Designing an antibody Fv against a DUF4258 domain-containing protein

Target sequence: MVAMKFKCTQYFQAVRTRPDRAMIEDDWILRTLQSPDHEVIQADGRIRRWKRIEEREGRYLRVILLPDGETVHNAFFDRRFKL

Starting Fv: VH: QVQLQQSDAELVKPGASVKISCKASGYTLMVNVIHWVKQKPEQGLEWIGYINPNRGKTKYNEKFKGKATLTADKSSSTAYMQLNSLTSEDSAVYFCKMQFGAYWGQGTTLTVSS VL: DIVMTQSQKFMSTSLGNRVSVTCKASQNINERLAWFQQKPGQSPKTLIYSADIRQSGVPDRFTGSGSGTDFTLTINNVQSEDLAEYFCQQDNGSSYTFGGGTKLEIK

The two are predicted to dock like this:
Amino acid sequence: MVAMKFKCTQYFQAVRTRPDRAMIEDDWILRTLQSPDHEVIQADGRIRRWKRIEEREGRYLRVILLPDGETVHNAFFDRRFKL
Amino acid sequence: QVQLQQSDAELVKPGASVKISCKASGYTLMVNVIHWVKQKPEQGLEWIGYINPNRGKTKYNEKFKGKATLTADKSSSTAYMQLNSLTSEDSAVYFCKMQFGAYWGQGTTLTVSS
Amino acid sequence: DIVMTQSQKFMSTSLGNRVSVTCKASQNINERLAWFQQKPGQSPKTLIYSADIRQSGVPDRFTGSGSGTDFTLTINNVQSEDLAEYFCQQDNGSSYTFGGGTKLEIK
Repeated sequence: MVAMKFKCTQYFQAVRTRPDRAMIEDDWILRTLQSPDHEVIQADGRIRRWKRIEEREGRYLRVILLPDGETVHNAFFDRRFKL
Repeated sequence: QVQLQQSDAELVKPGASVKISCKASGYTLMVNVIHWVKQKPEQGLEWIGYINPNRGKTKYNEKFKGKATLTADKSSSTAYMQLNSLTSEDSAVYFCKMQFGAYWGQGTTLTVSS
Repeated sequence: DIVMTQSQKFMSTSLGNRVSVTCKASQNINERLAWFQQKPGQSPKTLIYSADIRQSGVPDRFTGSGSGTDFTLTINNVQSEDLAEYFCQQDNGSSYTFGGGTKLEIK
């Protein structure tokens, strides 16, 4: 199933209802895709993007794309990330 | 800041081929899908296709299969579009754009003239 | 293919007015729609993505709305620099199609 604002995996849809993920807004995910502060390609071709989210005390949101560069697989606040 | 810089305008004869470049700065090209778009005067925008430089994967609008070939060079952060067997119908401005992000290239004008 | 239709090719308005540009998809595209502005002699610029999210740097007077098949770009308090052509584009499928465009004139 494709999310209304962006493509995503079934895993993403399932985990976003969890209490630690439910507060993550689509707008924050899309901002991270549109203008990331940092990005890395993983060895398996997946792409990690991070964005500072001012609405959440400047915490960094990590968004993971599949190798196709379009499909969102995961999103969560990454407390270990530092620029 | 991300910028897309396209190659200069081209004036070519019918039947020739041309290769238009799109160089990314600010991001590595490897992490963004690059789309190509055609615009003729007084007409709308037509999607030509995209390339995923990370994997080299392409997808084409059926109308442009056989006309356009998309490639990328990861080391130079440059995407390319080759147009074959040019006719006057190929005269247009061609844009590259990122899948995500605000920026389009400045456009490359192609004029096919005998 | 998903056909994107902008039924009004031209619109005319006055400074300070509110104008609405419409875009209709031939099938459900959820909220996978973008709006672009193209001023004369320039490349297009992204205004709105995912139906209703403004791109960074776009004035608040531009708003996007709609989902499914019917979408609207609303320009409040029209300014002289808003003279442009406006295009919608869908990215819900494996193809990416544009509307035919709407040229906004300011009297």

The site combined a helical patch (Asp27, Leu30, Leu33, Gln34), the region from Glu39 to Arg49, an N-terminal stretch (Ala3 to Lys7) and a loop (Pro67 to Glu70). Numbering runs sequentially along each chain. Antibody residues are marked VH or VL, and unmarked residues are the target's. Nothing was measured in the lab: every structure and outcome was computed. Each round modified the baseline, the best design up to that point.

Round 1. VH N54A, in CDR-H2, ranked lower. The asparagine had hydrogen-bonded to the backbone of Gly45, whereas alanine only rested against Ile41. A small nonpolar contact was apparently a poor exchange for the polar one.

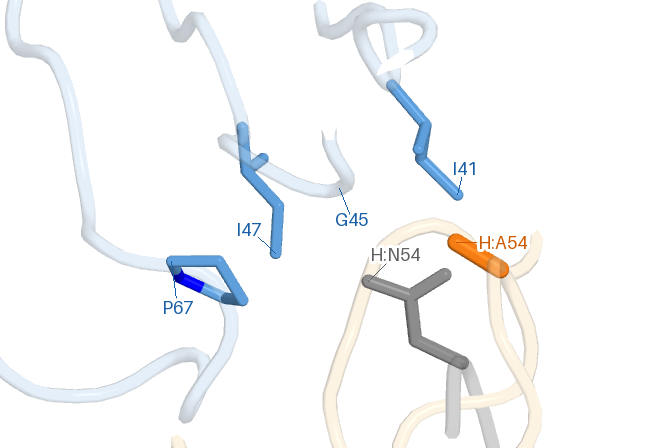
VH N54A near Ile41 and Gly45, with the old side chain gray, the new one orange and target residues blue. In every panel, a dashed line is a polar contact in that particular model; the text follows the consensus of the predictions, so the two can differ.

Round 2. With VH F100D and VL G93N/Y96N, in the two CDR3 loops, predicted affinity was far lower, and no reliable binding mode emerged. VH Phe100 had packed against Leu33, Gln34 and Glu70, VL Tyr96 had hydrogen-bonded to Glu70, and VL Gly93 had lacked a stable contact. An aspartate beside Glu70 could be repulsive, but the three effects could not be separated.

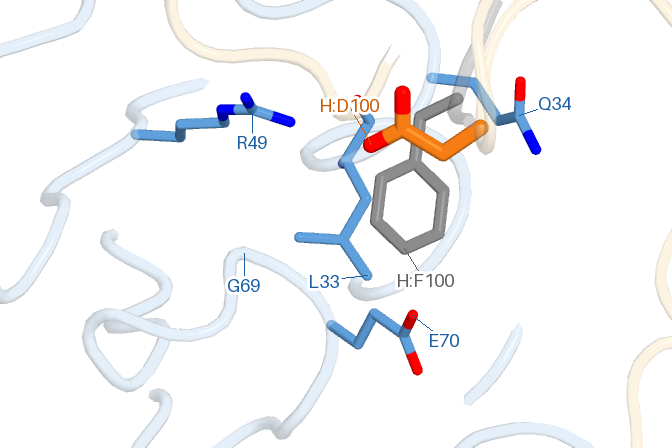
VH F100D, laid onto the earlier pose, near Leu33, Gln34 and Glu70.

Round 3. VH A102V, in CDR-H3, was predicted to be harmful. Alanine had only grazed Gln34, and valine made no lasting contact. So small a change in contacts did not explain the decline.

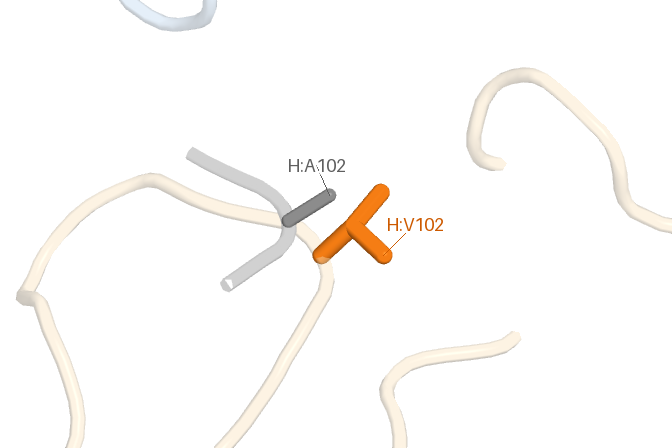
VH A102V, with no target residue close enough to be drawn.

Round 4. After VH N52M, in CDR-H2, the modelled interface deteriorated sharply. Asparagine had hydrogen-bonded to the backbone of Pro67. Methionine is longer and cannot donate that bond, which may be why the Fv found no dependable placement.

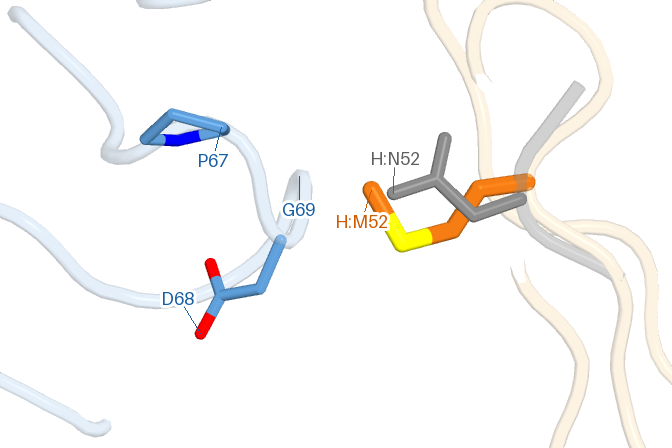
VH N52M beside Pro67, Asp68 and Gly69.

Round 5. VL E31Y/S50Q/Y96A, spanning all three light-chain CDRs, ranked far lower. VL Glu31 had paired with the Met4 backbone and formed a salt bridge to Lys5, while VL Ser50 had hydrogen-bonded to the Lys5 backbone. The variant gave up that charge pair and the VL Tyr96 hydroxyl together, and its docking was too uncertain to single out a cause.

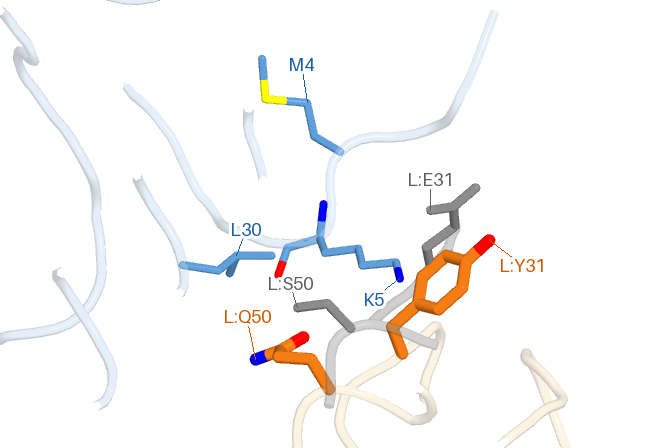
VL E31Y/S50Q near Met4, Lys5 and Leu30.

Round 6. VH V31K/N54F with VL E31V was expected to reduce affinity greatly, and gave no trustworthy complex. VH Val31, in CDR-H1, had packed on Glu39 and Ile41. Its replacement added positive charge near Arg49, while the other substitutions removed the groups that bonded to Gly45 and Lys5. Any of these might have contributed.

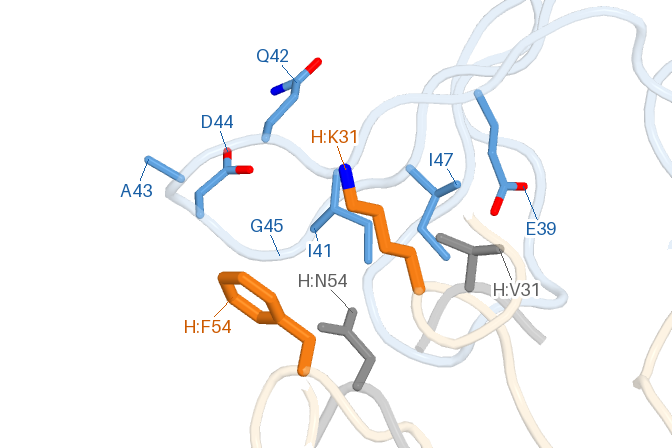
VH V31K/N54F near Glu39, Ile41 and Gly45.

Round 7. For VL Y49V, in the framework beside CDR-L2, predicted affinity was lower. Tyrosine had lain against Leu30 and Gln34, which the shorter valine scarcely reached. VH Gly101 also lost its backbone hydrogen bond to Gln34, and a new one from VL Gln55 apparently did not compensate.

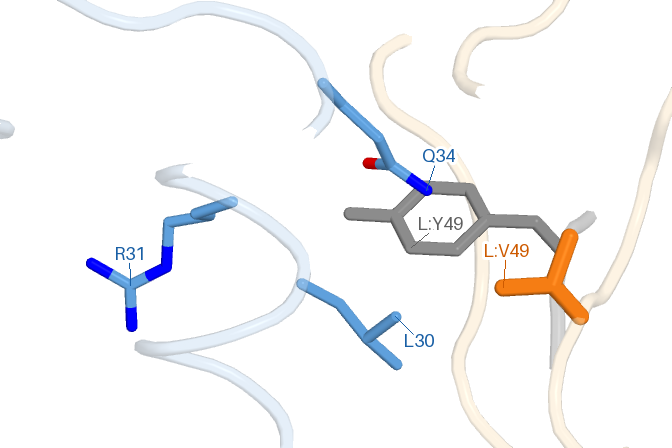
VL Y49V facing Leu30, Arg31 and Gln34.

Round 8. With VH V33Q, in CDR-H1, the modelled interface improved. Valine had simply packed on Gly69. Glutamine hydrogen-bonded to the Asp68 backbone and to Glu70, against which it also packed. A longer, neutral hydrogen-bond donor seemed well suited to this acidic loop. VL Arg32 also gained a bond to the Phe6 backbone, and the variant became the baseline.

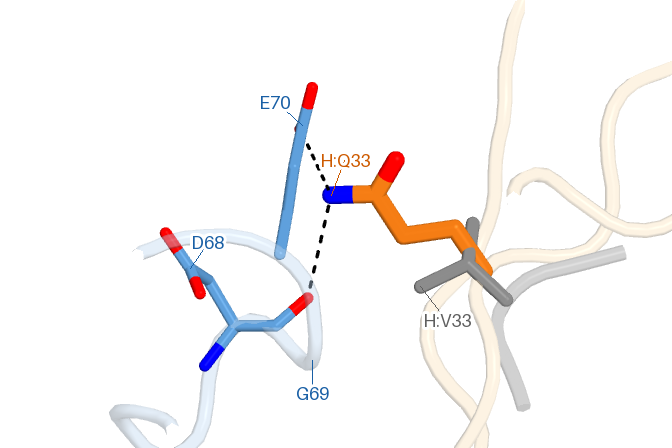
VH V33Q beside Asp68, Gly69 and Glu70.

Round 9. VH G101F, in CDR-H3, ranked lower. The ring packed on Gln34, Pro36 and Arg49, but glycine's backbone hydrogen bond to Gln34 disappeared, and VL Arg32 came close to the like-charged Lys7. These costs may have outweighed both the packing and the new hydrogen bonds from CDR-H1.

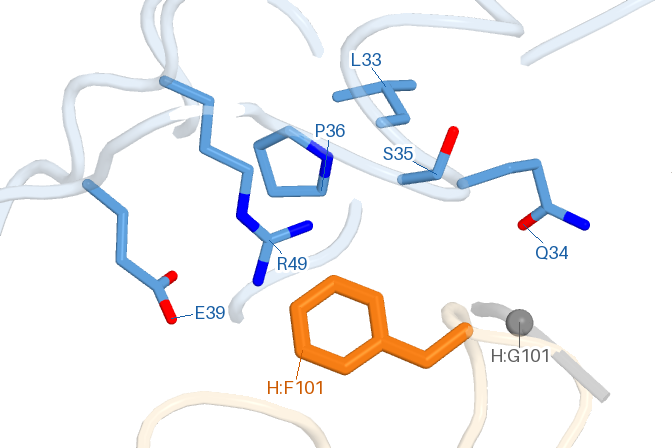
VH G101F near Gln34, Pro36 and Arg49.

Round 10. VL I53F, in CDR-L2, was predicted to be harmless, ranking about level with the baseline. Phenylalanine packed against Lys5, Asp27 and Leu30, which isoleucine had only brushed. The site had room for a ring, but the closer contact brought no clear benefit, and it was not kept here.

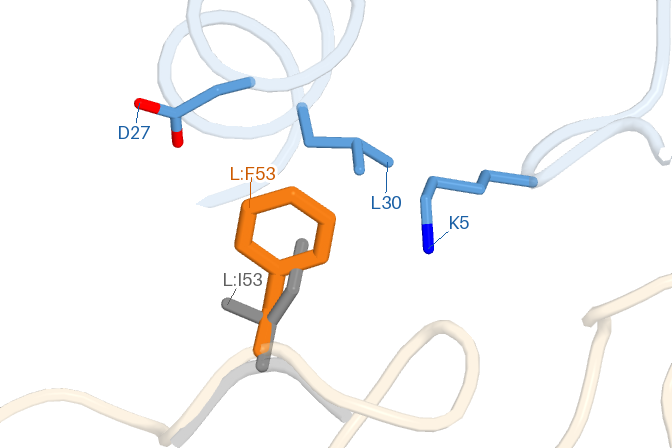
VL I53F near Lys5, Asp27 and Leu30.

Round 11. VL Y96E, in CDR-L3, was predicted to be very harmful. In this baseline, tyrosine hydrogen-bonded to Lys7 and Glu70 and packed on the latter. Glutamate held no stable contact, plausibly because Glu70 repelled it. Hydrogen bonds to Pro67, Gln34 and Phe6 were lost elsewhere too.

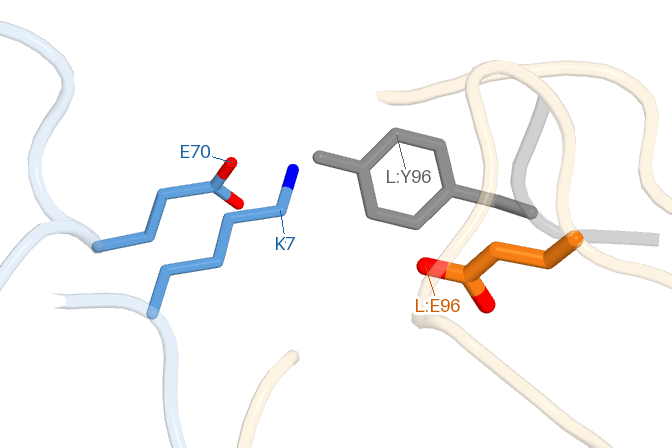
VL Y96E near Lys7 and Glu70.

Round 12. Under VH Y27V/F100L and VL S50R, the modelled interface deteriorated severely, leaving no credible pose. VH Tyr27, in CDR-H1, had hardly touched Pro36. Losing the VH Phe100 ring or placing arginine beside Lys5 were likelier causes, though neither was isolated.

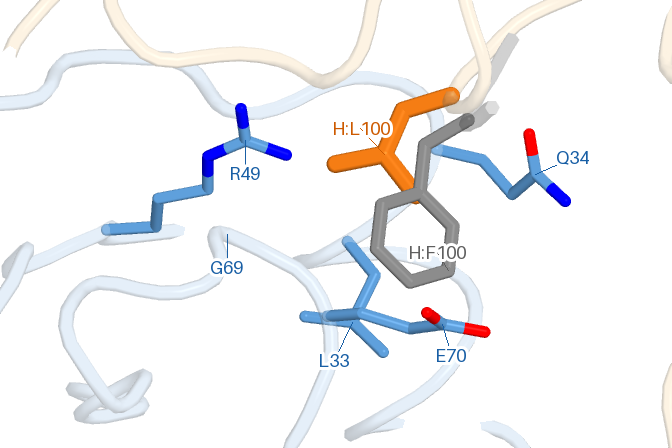
VH F100L, laid onto the earlier pose, near Leu33, Gln34 and Glu70.

Round 13. VH F100V ranked far lower. This single substitution sufficed to leave the docking unresolved. Valine is hydrophobic but short, suggesting that spanning Leu33, Gln34 and Glu70 took the reach and flat face of phenylalanine.

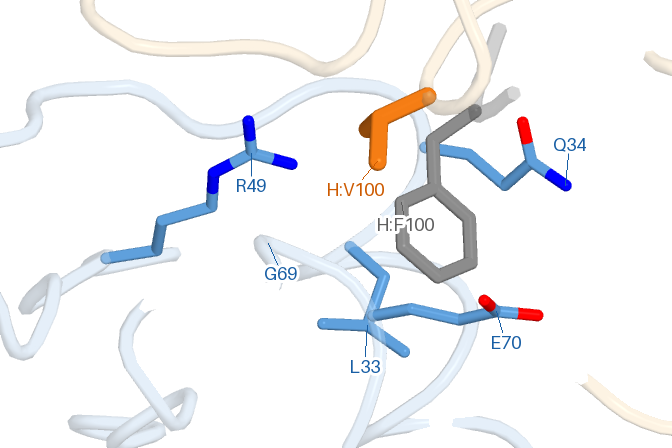
VH F100V, laid onto the earlier pose, near Leu33, Gln34 and Glu70.

Round 14. For VH V31G with VL N30E/I53F, predicted affinity was higher. VH Gly31 traded valine's packing on Ile41 and Ile47 for a backbone hydrogen bond to Glu39. In CDR-L1, VL Asn30 had only packed on Met4, whereas glutamate also reached Ala3 and bonded to the Met4 backbone. VL Phe53 packed as it had in round 10, when it was neutral alone. The new hydrogen bonds were therefore plausible contributors, but no one substitution could be credited. All three entered the baseline.

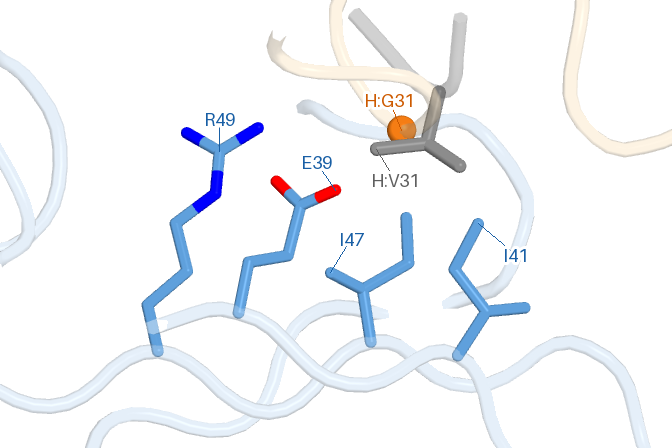
VH V31G near Glu39, Ile41 and Ile47.

Round 15. VH R55S/F100T with VL Y49L was expected to reduce affinity sharply. VH Arg55, in CDR-H2, had been hydrogen-bonding to the Ala43 and Asp44 backbones, and serine kept no stable contact. VH Thr100 merely skimmed Gln34, while VL Leu49 retained Gln34 but lost Leu30. Each shorter side chain covered less of the target, and the damage may have been shared.

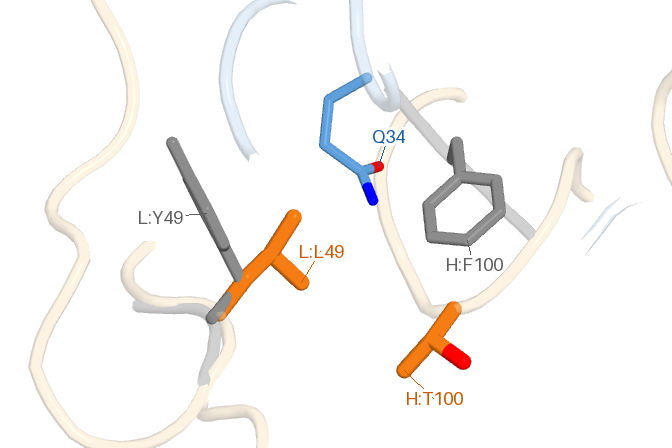
VH F100T and VL Y49L near Gln34, with the old binder laid onto the new pose.

Round 16. VH R55T ranked far lower. Threonine packed on Pro67, giving up arginine's bonds to Ala43 and Asp44 and its packing on Asp44 and Gly45. The Fv shifted, and hydrogen bonds from VH Gln33 to Glu70 and VL Glu30 to Met4 vanished. Arginine's long reach had probably helped fix the whole orientation.

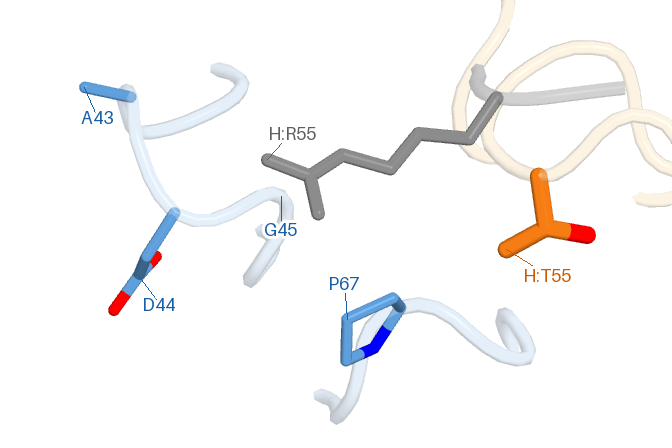
VH R55T near Ala43, Asp44, Gly45 and Pro67.

Round 17. VL D91F, in CDR-L3, was predicted to be helpful. Aspartate had been in marginal contact with Glu70, and phenylalanine touched Lys5, Phe6, Lys7 and Glu70 only lightly. Removing a negative charge near Glu70 may have mattered more than adding a ring. Elsewhere, VH Asn32 gained a hydrogen bond to Arg49 and VH Gln99 packed on Glu70, although some packing on Lys5 and Gln34 was lost. The substitution was kept.

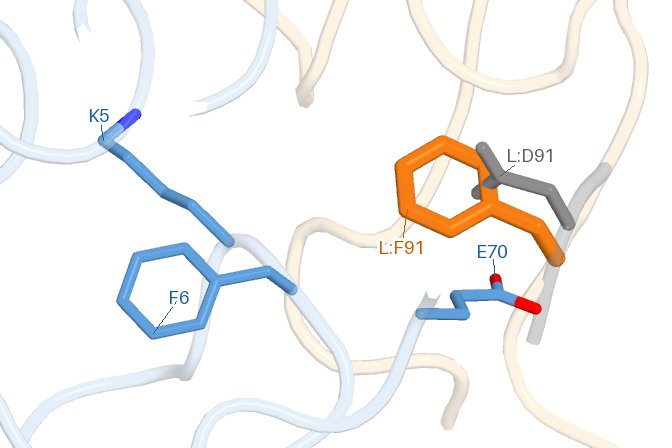
VL D91F near Lys5, Phe6 and Glu70.

The best design carried VH V31G/V33Q and VL N30E/I53F/D91F. It ranked far higher than the starting Fv, with a confidently predicted interface.

Final Fv: VH: QVQLQQSDAELVKPGASVKISCKASGYTLMGNQIHWVKQKPEQGLEWIGYINPNRGKTKYNEKFKGKATLTADKSSSTAYMQLNSLTSEDSAVYFCKMQFGAYWGQGTTLTVSS VL: DIVMTQSQKFMSTSLGNRVSVTCKASQNIEERLAWFQQKPGQSPKTLIYSADFRQSGVPDRFTGSGSGTDFTLTINNVQSEDLAEYFCQQFNGSSYTFGGGTKLEIK

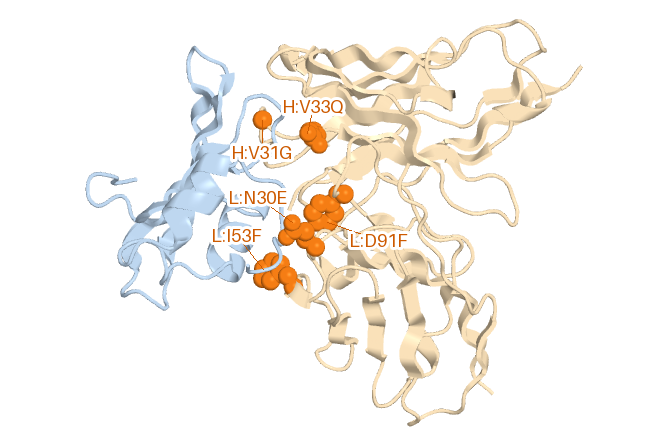
The final complex, with the target pale blue, the binder pale orange and side chains that differ from the start as orange spheres.

Around Glu70, the predictions favored neutral hydrogen-bond donors and aromatic rings: VH Gln33, VH Phe100, VL Tyr96 and VL Phe91. Along the helix, they favored large side chains at VH 100 and VL 49, with a ring tolerated at VL 53. The backbone from Ala43 to Gly45 and at Pro67 suited VH Arg55, Asn54 and Asn52, although VH Asn54 ended up packing on Ile41. The N-terminal stretch was held by backbone hydrogen bonds from VL residues 30 to 32 and VL Ser50, plus salt bridges from VL Glu31 and Asp52 to Lys5, though these roles were not tested singly. The predictions argued against acidic side chains near Glu70, shortening VH Phe100, VH Arg55 or VL Tyr49, swapping the CDR-H2 asparagines for nonpolar residues, and adding bulk at VH 101 or 102.